# Fitting a minibinder to an aromatic loop

A phenylalanine, the middle one of three in a row, dominates a loop on the DUF2846 domain-containing protein from Sphingomonas. That protein is our target, and a 77-residue minibinder meets the loop with its third and fourth helices.

Target sequence: MWVELALLMGAALQAAAPPPIEPPPAGKARLVFYRSGSFFFGARGCSAYLEQDNRAVRMAKLGRSEFAVQDVDPGERVLSGSKSLKRPLVIEAKAGDTRYFRCEITGMSGGSRLVQAHRVEFARYRPRLDAAR

Starting binder: SLFEDVRRYRRERNPRELLAAVEREAARYPRGSPMYKGLLGWIRHLRRLLAAGRPLSEREYRDIDDDIDTYERVMQQ

Folding the sequences together gives this model.
Amino acid sequence: MWVELALLMGAALQAAAPPPIEPPPAGKARLVFYRSGSFFFGARGCSAYLEQDNRAVRMAKLGRSEFAVQDVDPGERVLSGSKSLKRPLVIEAKAGDTRYFRCEITGMSGGSRLVQAHRVEFARYRPRLDAAR
Amino acid sequence: SLFEDVRRYRRERNPRELLAAVEREAARYPRGSPMYKGLLGWIRHLRRLLAAGRPLSEREYRDIDDDIDTYERVMQQ
């Protein structure tokens, strides 16, 4: 009895694993944007854009060690770290999918770019990430 | 080059020598440039870690590894 309570409290007192990213709502795909905790370009914001109606809509602006979640309709989606949609990522978003993207600062311009990432890479960073506002 | 200094850091784990290397790299750029400002953030982080005068924690070494990984990814573009 006390041992079982102590084990539960002990697990809660250890740095508990953060909650997993929940699946998207029915009929949606989920996009997860994240950024490392690096201080190299650390003060600069890293942005993610989605092409919508021939313009860039900002999906996230990430500081160090932040992530953001955006739900989109299924279909072909064009993403970029640039407001001018340079270096686009073209993805097929499917209902029920969760897709991951790392946001990086470009070294020469100080702008943003998106790189497609795997769930396993995101999971490695997740314990140190906070949701962006 | 800073790439060679990074390889030495991964082998020897000497953050003071890494700081000196990043400082030398930053000196190659104009002070108003994006690259200079980017490296300056890294320099300030390393200086803060070393200012305590104590051995770095495992978490702090992992934070340095994140800086290195990010630098390598950005510069290999």

The central ring is target F40, flanked by F39 and F41. Binder M35, L39 and W42 approach it from helix 3, and Y71 and V74 from helix 4. Helix 4 also makes polar contacts with target S36, S38, E104 and R128.

Every structure and every effect on binding here is computed rather than measured. Each mutant is built from the incumbent, the best design so far, and compared with it. Mutations always refer to the binder.

## 1. H45→I

When you put H45→I into the binder, predicted affinity falls sharply. In the incumbent, this helix 3 histidine rests against target F39. The mutant cannot be placed reliably on the target, so its contacts are unknown. A flat ring may suit F39 better than a branched aliphatic side chain does. H45 stays.

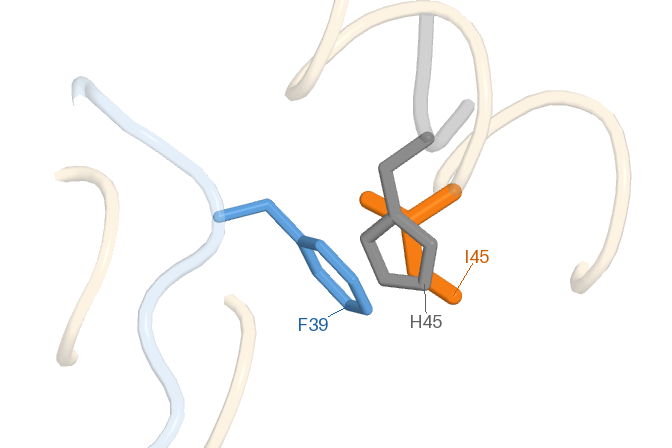
H45→I beside target F39, with the old side chain gray, the new one orange and the target blue. Throughout, dashed lines are the polar contacts of just the one model drawn; a bond that most other predictions lack is treated as absent in the text.

## 2. R62→E and D67→F

The predicted affinity class for R62→E with D67→F is severely compromised. On helix 4, R62 sits near the like charge of target R128, while D67 hydrogen-bonds to target S38 and the backbone of F39. Glutamate should ease the repulsion, but phenylalanine cannot supply those hydrogen bonds. With no dependable model of the complex, neither mutation can be singled out, and both are dropped.

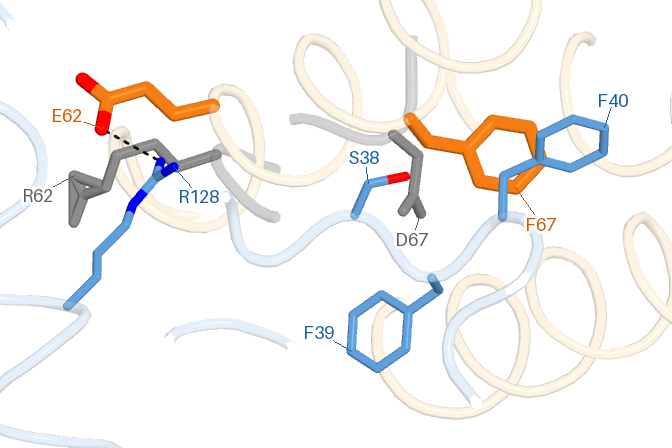
R62→E and D67→F with target S38, F39, F40 and R128.

## 3. R48→Y

The way I see it, R48→Y is a non-event for predicted binding. The arginine, on helix 3, only grazes target F39, and the tyrosine finds no lasting partner. This position seems too peripheral for a new ring to help. The incumbent is unchanged.

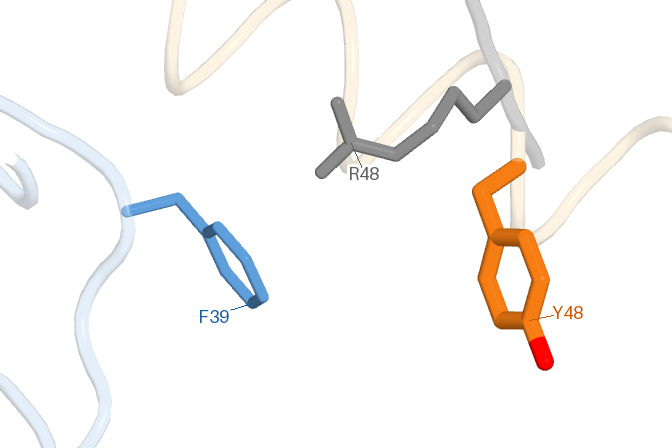
R48→Y with target F39.

## 4. M35→H

For M35→H, the computed effect is unfavorable for binding. From helix 3, methionine lies against both target F40 and M108, whereas histidine reaches only M108. Elsewhere, binder T70 gains contact with F40, while R73 and Q77 stop leaning on target R102 and R113, respectively. A flexible, nonpolar chain probably spans the two hydrophobic partners better than a polar ring. We keep M35.

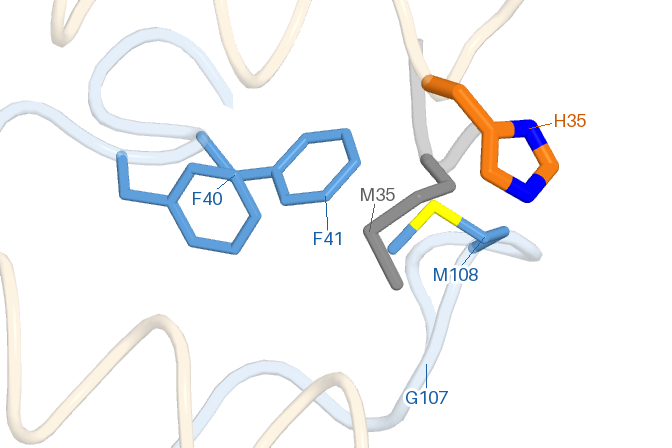
M35→H among target F40, F41, G107 and M108.

## 5. P34→Q

When you introduce P34→Q, modelled affinity holds about level. The helix 3 proline merely brushes target F41, M108 and S109. Glutamine lies against target R44 and hydrogen-bonds to it, and binder T70 picks up target F40. A hydrogen bond at the rim may do little more than replace one with water. The mutation is not kept.

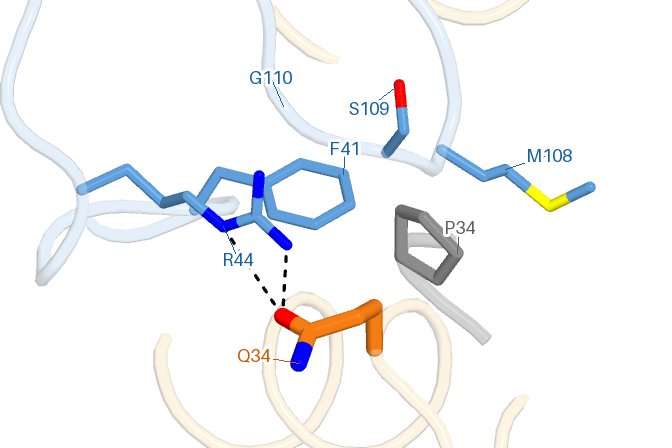
P34→Q with target F41, R44, M108, S109 and G110.

## 6. W42→I and H45→I

Together, W42→I and H45→I leave predicted affinity badly compromised. These helix 3 positions present rings to target F40 and F39, respectively, and with isoleucine at both, no convincing bound arrangement emerges. H45→I is already very costly alone, so we learn little about W42 itself. Both original residues remain.

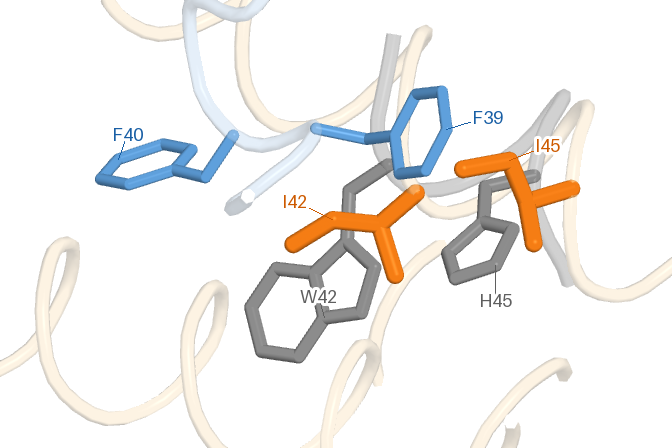
W42→I and H45→I near target F39 and F40, with the mutant laid onto the earlier design's pose.

## 7. G38→A

As I read it, G38→A is a gain for predicted binding. The helix 3 glycine makes a backbone-to-backbone hydrogen bond with target F41. Alanine instead nestles against target F40 and F41. Its methyl group plausibly fills a small hydrophobic gap, and alanine generally stabilizes helices better than glycine.

Helix 4 adjusts too. Binder D66 now touches target S38 and binder T70 touches target F40. Binder R73 leaves target R102 for the vicinity of R113, which binder Q77 releases. This mutant becomes the incumbent.

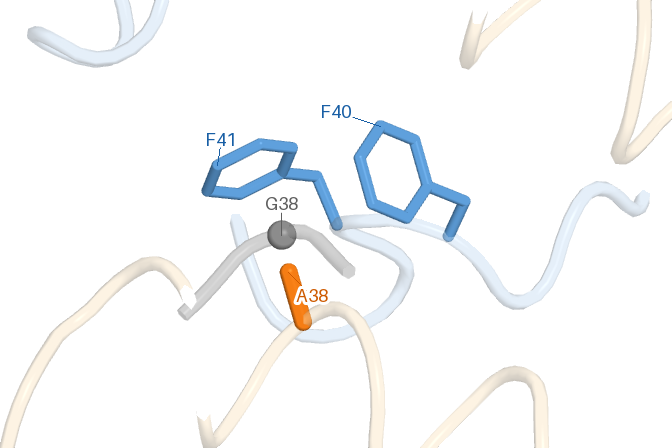
G38→A beside target F40 and F41.

## 8. G41→I and W42→F

The computed effect of G41→I with W42→F is strongly unfavorable for binding. On helix 3, G41 skims target F39 and W42 presses on target F40. The mutant has no trustworthy placement. Isoleucine might crowd the loop, or the smaller ring might cover F40 less well, but this pair cannot separate the two possibilities. Neither is adopted.

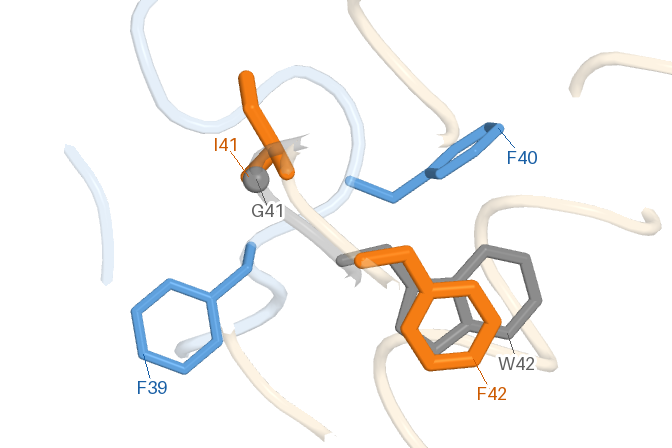
G41→I and W42→F with target F39 and F40.

## 9. H45→T and D67→E

When you combine H45→T with D67→E, expected affinity drops steeply. One mutation removes the ring beside target F39, and the other lengthens the side chain that hydrogen-bonds to target S38 and the F39 backbone. The resulting complex is too uncertain to show which matters more. The incumbent stands.

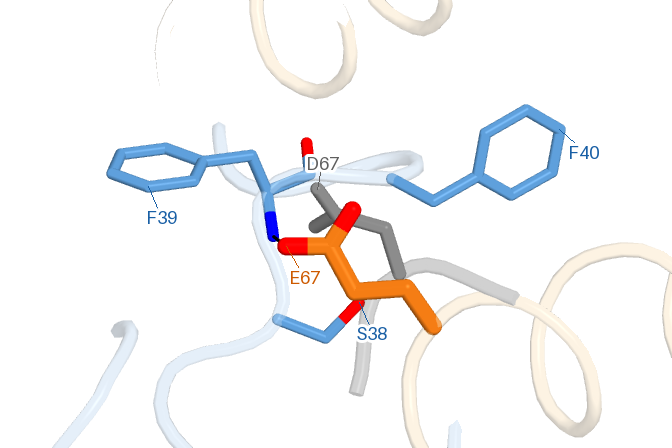
The D67→E mutation of this pair, with target S38, F39 and F40.

## 10. D67→W and Y71→S

For D67→W with Y71→S, the modelled affinity class is heavily compromised. Tryptophan puts a bulky ring where D67 forms hydrogen bonds with the target loop, while serine removes the ring that helix 4 lays against target F40. Either could be damaging, and no reliable complex is available to decide between them. Both are discarded.

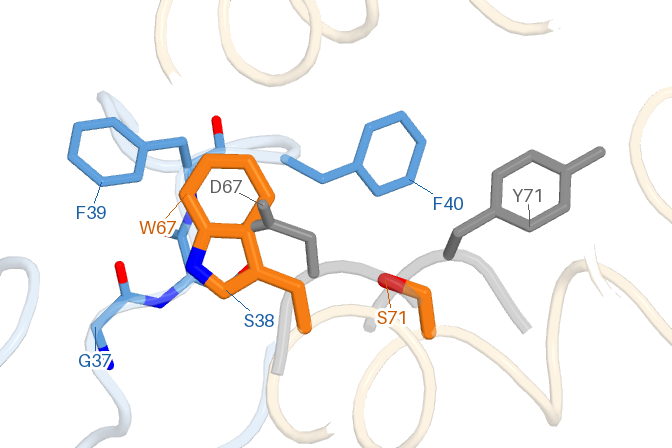
D67→W and Y71→S near target G37, S38, F39 and F40, with the mutant superimposed on the earlier design's pose.

## 11. D67→N

To my eye, D67→N is a large loss for predicted binding. Asparagine keeps the hydrogen bonds to target S38 and the F39 backbone, adds one to the F40 backbone and sits snugly against S38. Binder D66 loses its own contact with S38, but the contacts do not explain so large a fall. Extra hydrogen bonds in a model are no guarantee of a better design. D67 is retained.

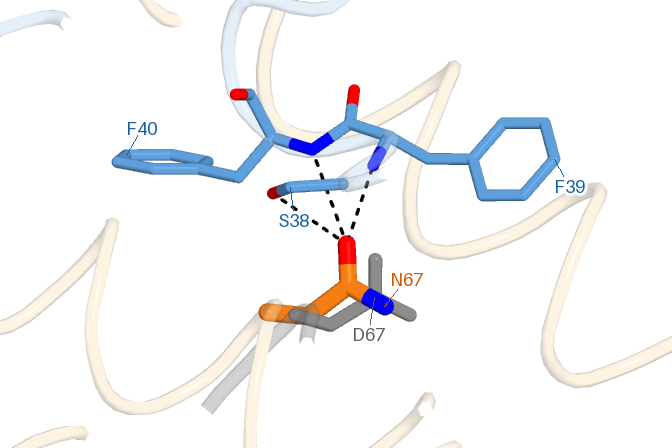
D67→N with target S38, F39 and F40.

## 12. D66→S

D66→S registers as unfavorable for computed binding. This helix 4 aspartate touches target S38, hydrogen-bonds to Y125 and forms a salt bridge with R128. Serine hardly reaches target S36 and S38, and binder R62 again lies near the positive charge of R128. The acid's reach and charge both seem useful here, so D66 stays.

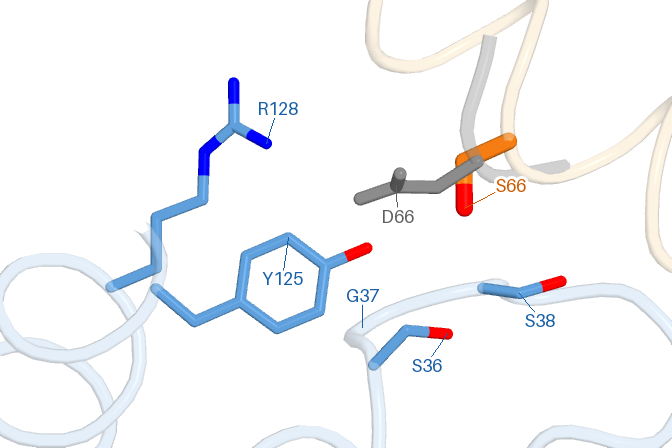
D66→S among target S36, G37, S38, Y125 and R128.

## 13. D67→E

When you make D67→E alone, predicted affinity falls a long way. Glutamate preserves the aspartate's hydrogen bonds, adds one to the target F40 backbone and presses against S38 and F39. However, binder W42 loses target F40, binder D66 loses target S38, and binder R73 moves away from target R113. The longer side chain may secure its own contacts at its neighbors' expense. It is set aside.

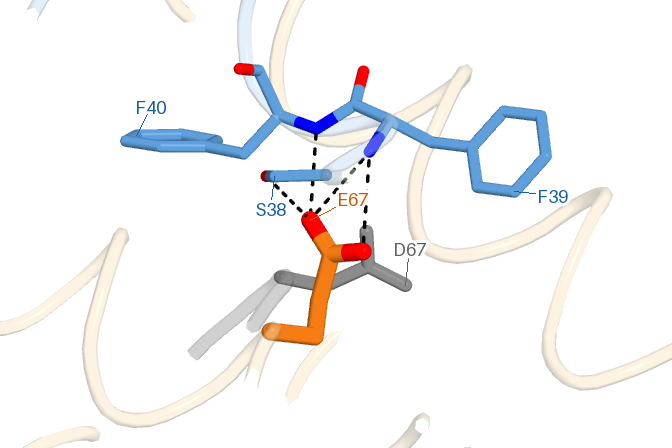
D67→E with target S38, F39 and F40.

## 14. R62→L and D67→S

The predicted affinity class for R62→L with D67→S is improved. R62 has no stable partner in the incumbent, whereas leucine rests against target R128 without bringing a competing charge. Serine keeps the hydrogen bond to the target F39 backbone and gives up the one to S38. Binder W42 and L49 now reach F39, and binder D63 meets target G37.

A smaller residue at 67 may let the loop settle closer, and leucine may suit the aliphatic stem of R128. Neither mutation is tested alone, so the credit belongs to the pair. Both join A38 in the new incumbent.

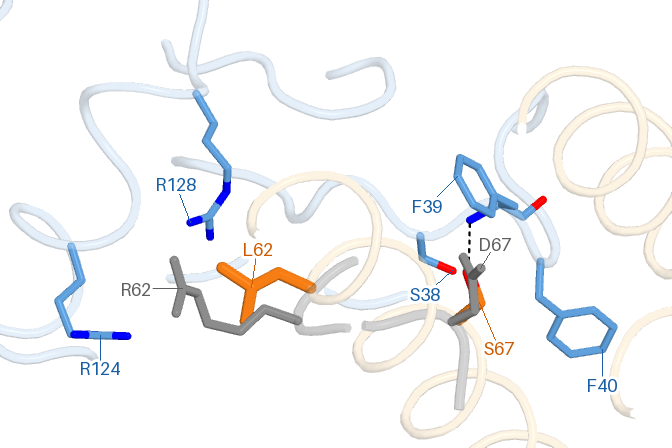
R62→L and D67→S with target S38, F39, F40, R124 and R128.

## 15. V74→W

The way I see it, V74→W is a major loss for modelled binding. From helix 4, valine fits among target F40, F41, I105, G107 and M108. Tryptophan retains F40, F41 and M108 only. Binder M35 also loses F40, and binder R73 loses a hydrogen bond to the I105 backbone. The hollow appears too small for an indole ring, and V74 stays.

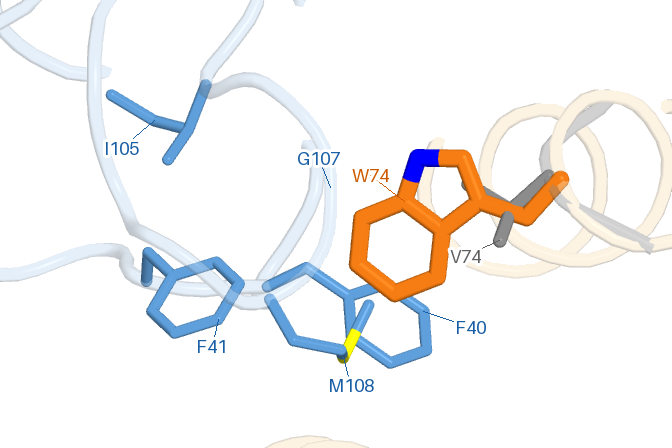
V74→W among target F40, F41, I105, G107 and M108, with the old binder laid onto the new pose.

## 16. T70→F

For T70→F, the predicted effect is highly unfavorable for binding. This helix 4 threonine both hydrogen-bonds to target S38 and touches F40. Phenylalanine keeps only the F40 contact, and the binder shifts.

Binder P34, I64 and D66 gain contacts with target M108, F39 and G37, respectively. Meanwhile, binder M35 leaves F40, and binder R73 no longer lies against target E104 or bonds to the I105 backbone. The added bulk probably displaces a well-matched arrangement. We keep T70.

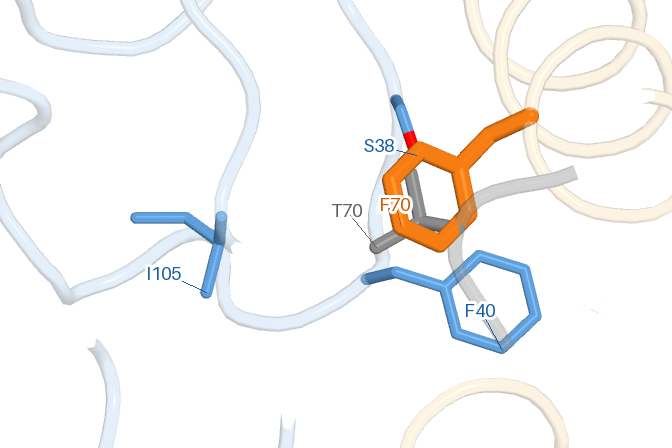
T70→F with target S38, F40 and I105.

## 17. M35→E

When you put M35→E into the binder, expected affinity falls. Like histidine earlier, glutamate holds on to target M108 but loses F40. A new contact between binder P34 and M108 does not make up the difference. Both replacements suggest that this spot prefers a nonpolar side chain, and the incumbent remains.

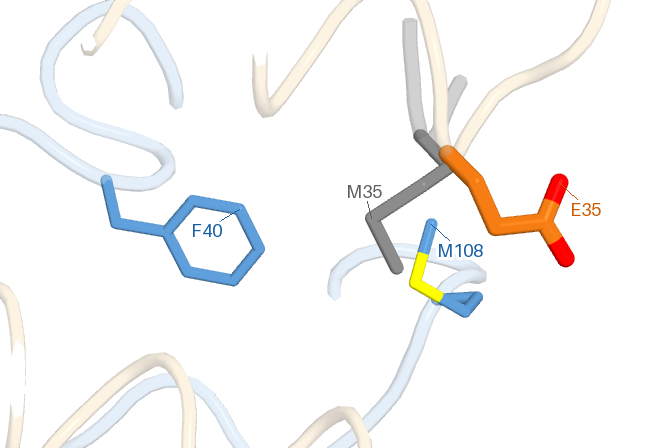
M35→E beside target F40 and M108.

## What this target wants from a binder

The best design overall carries G38→A, R62→L and D67→S. It is predicted to bind far better than the starting design, and its interface is modelled with confidence.

Final binder: SLFEDVRRYRRERNPRELLAAVEREAARYPRGSPMYKALLGWIRHLRRLLAAGRPLSEREYLDIDDSIDTYERVMQQ

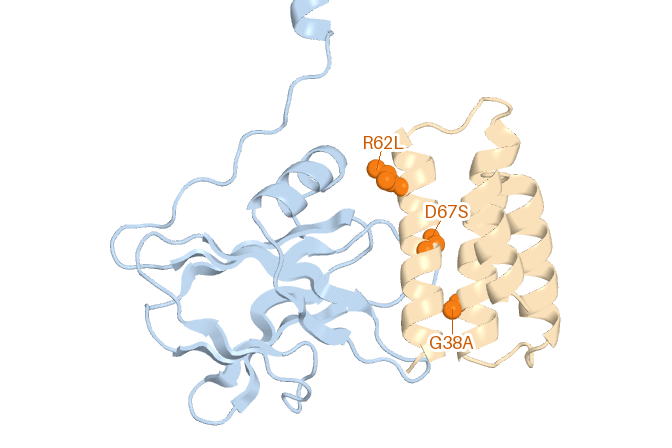
The final complex, with the target pale blue, the binder pale orange and the side chains that differ from the start as orange spheres.

The predictions favor a close-fitting hydrophobic cradle for target F39, F40 and F41. Binder M35, A38, L39, W42, Y71 and V74 surround F40, while W42, H45 and L49 cover F39. Within this cradle, they favor a flexible nonpolar chain at 35, a methyl group at 38, the histidine ring at 45 and a compact hydrophobic residue at 74.

Along helix 4, the predictions favor an acid at 66, near target Y125 and R128, and threonine at 70 to hydrogen-bond with target S38. They also favor a small serine at 67, facing the loop backbone, in combination with leucine at 62. Binder D63 and R73 contribute salt bridges to target R64 and E104, although neither position is tested.

The models argue against large rings at binder positions 70 and 74, polar replacements at 35, and asparagine or glutamate at 67. Large rings at 67 also fare poorly, though they are seen only in pairs. The mutations tried at the rim, at 34 and 48, make little predicted difference.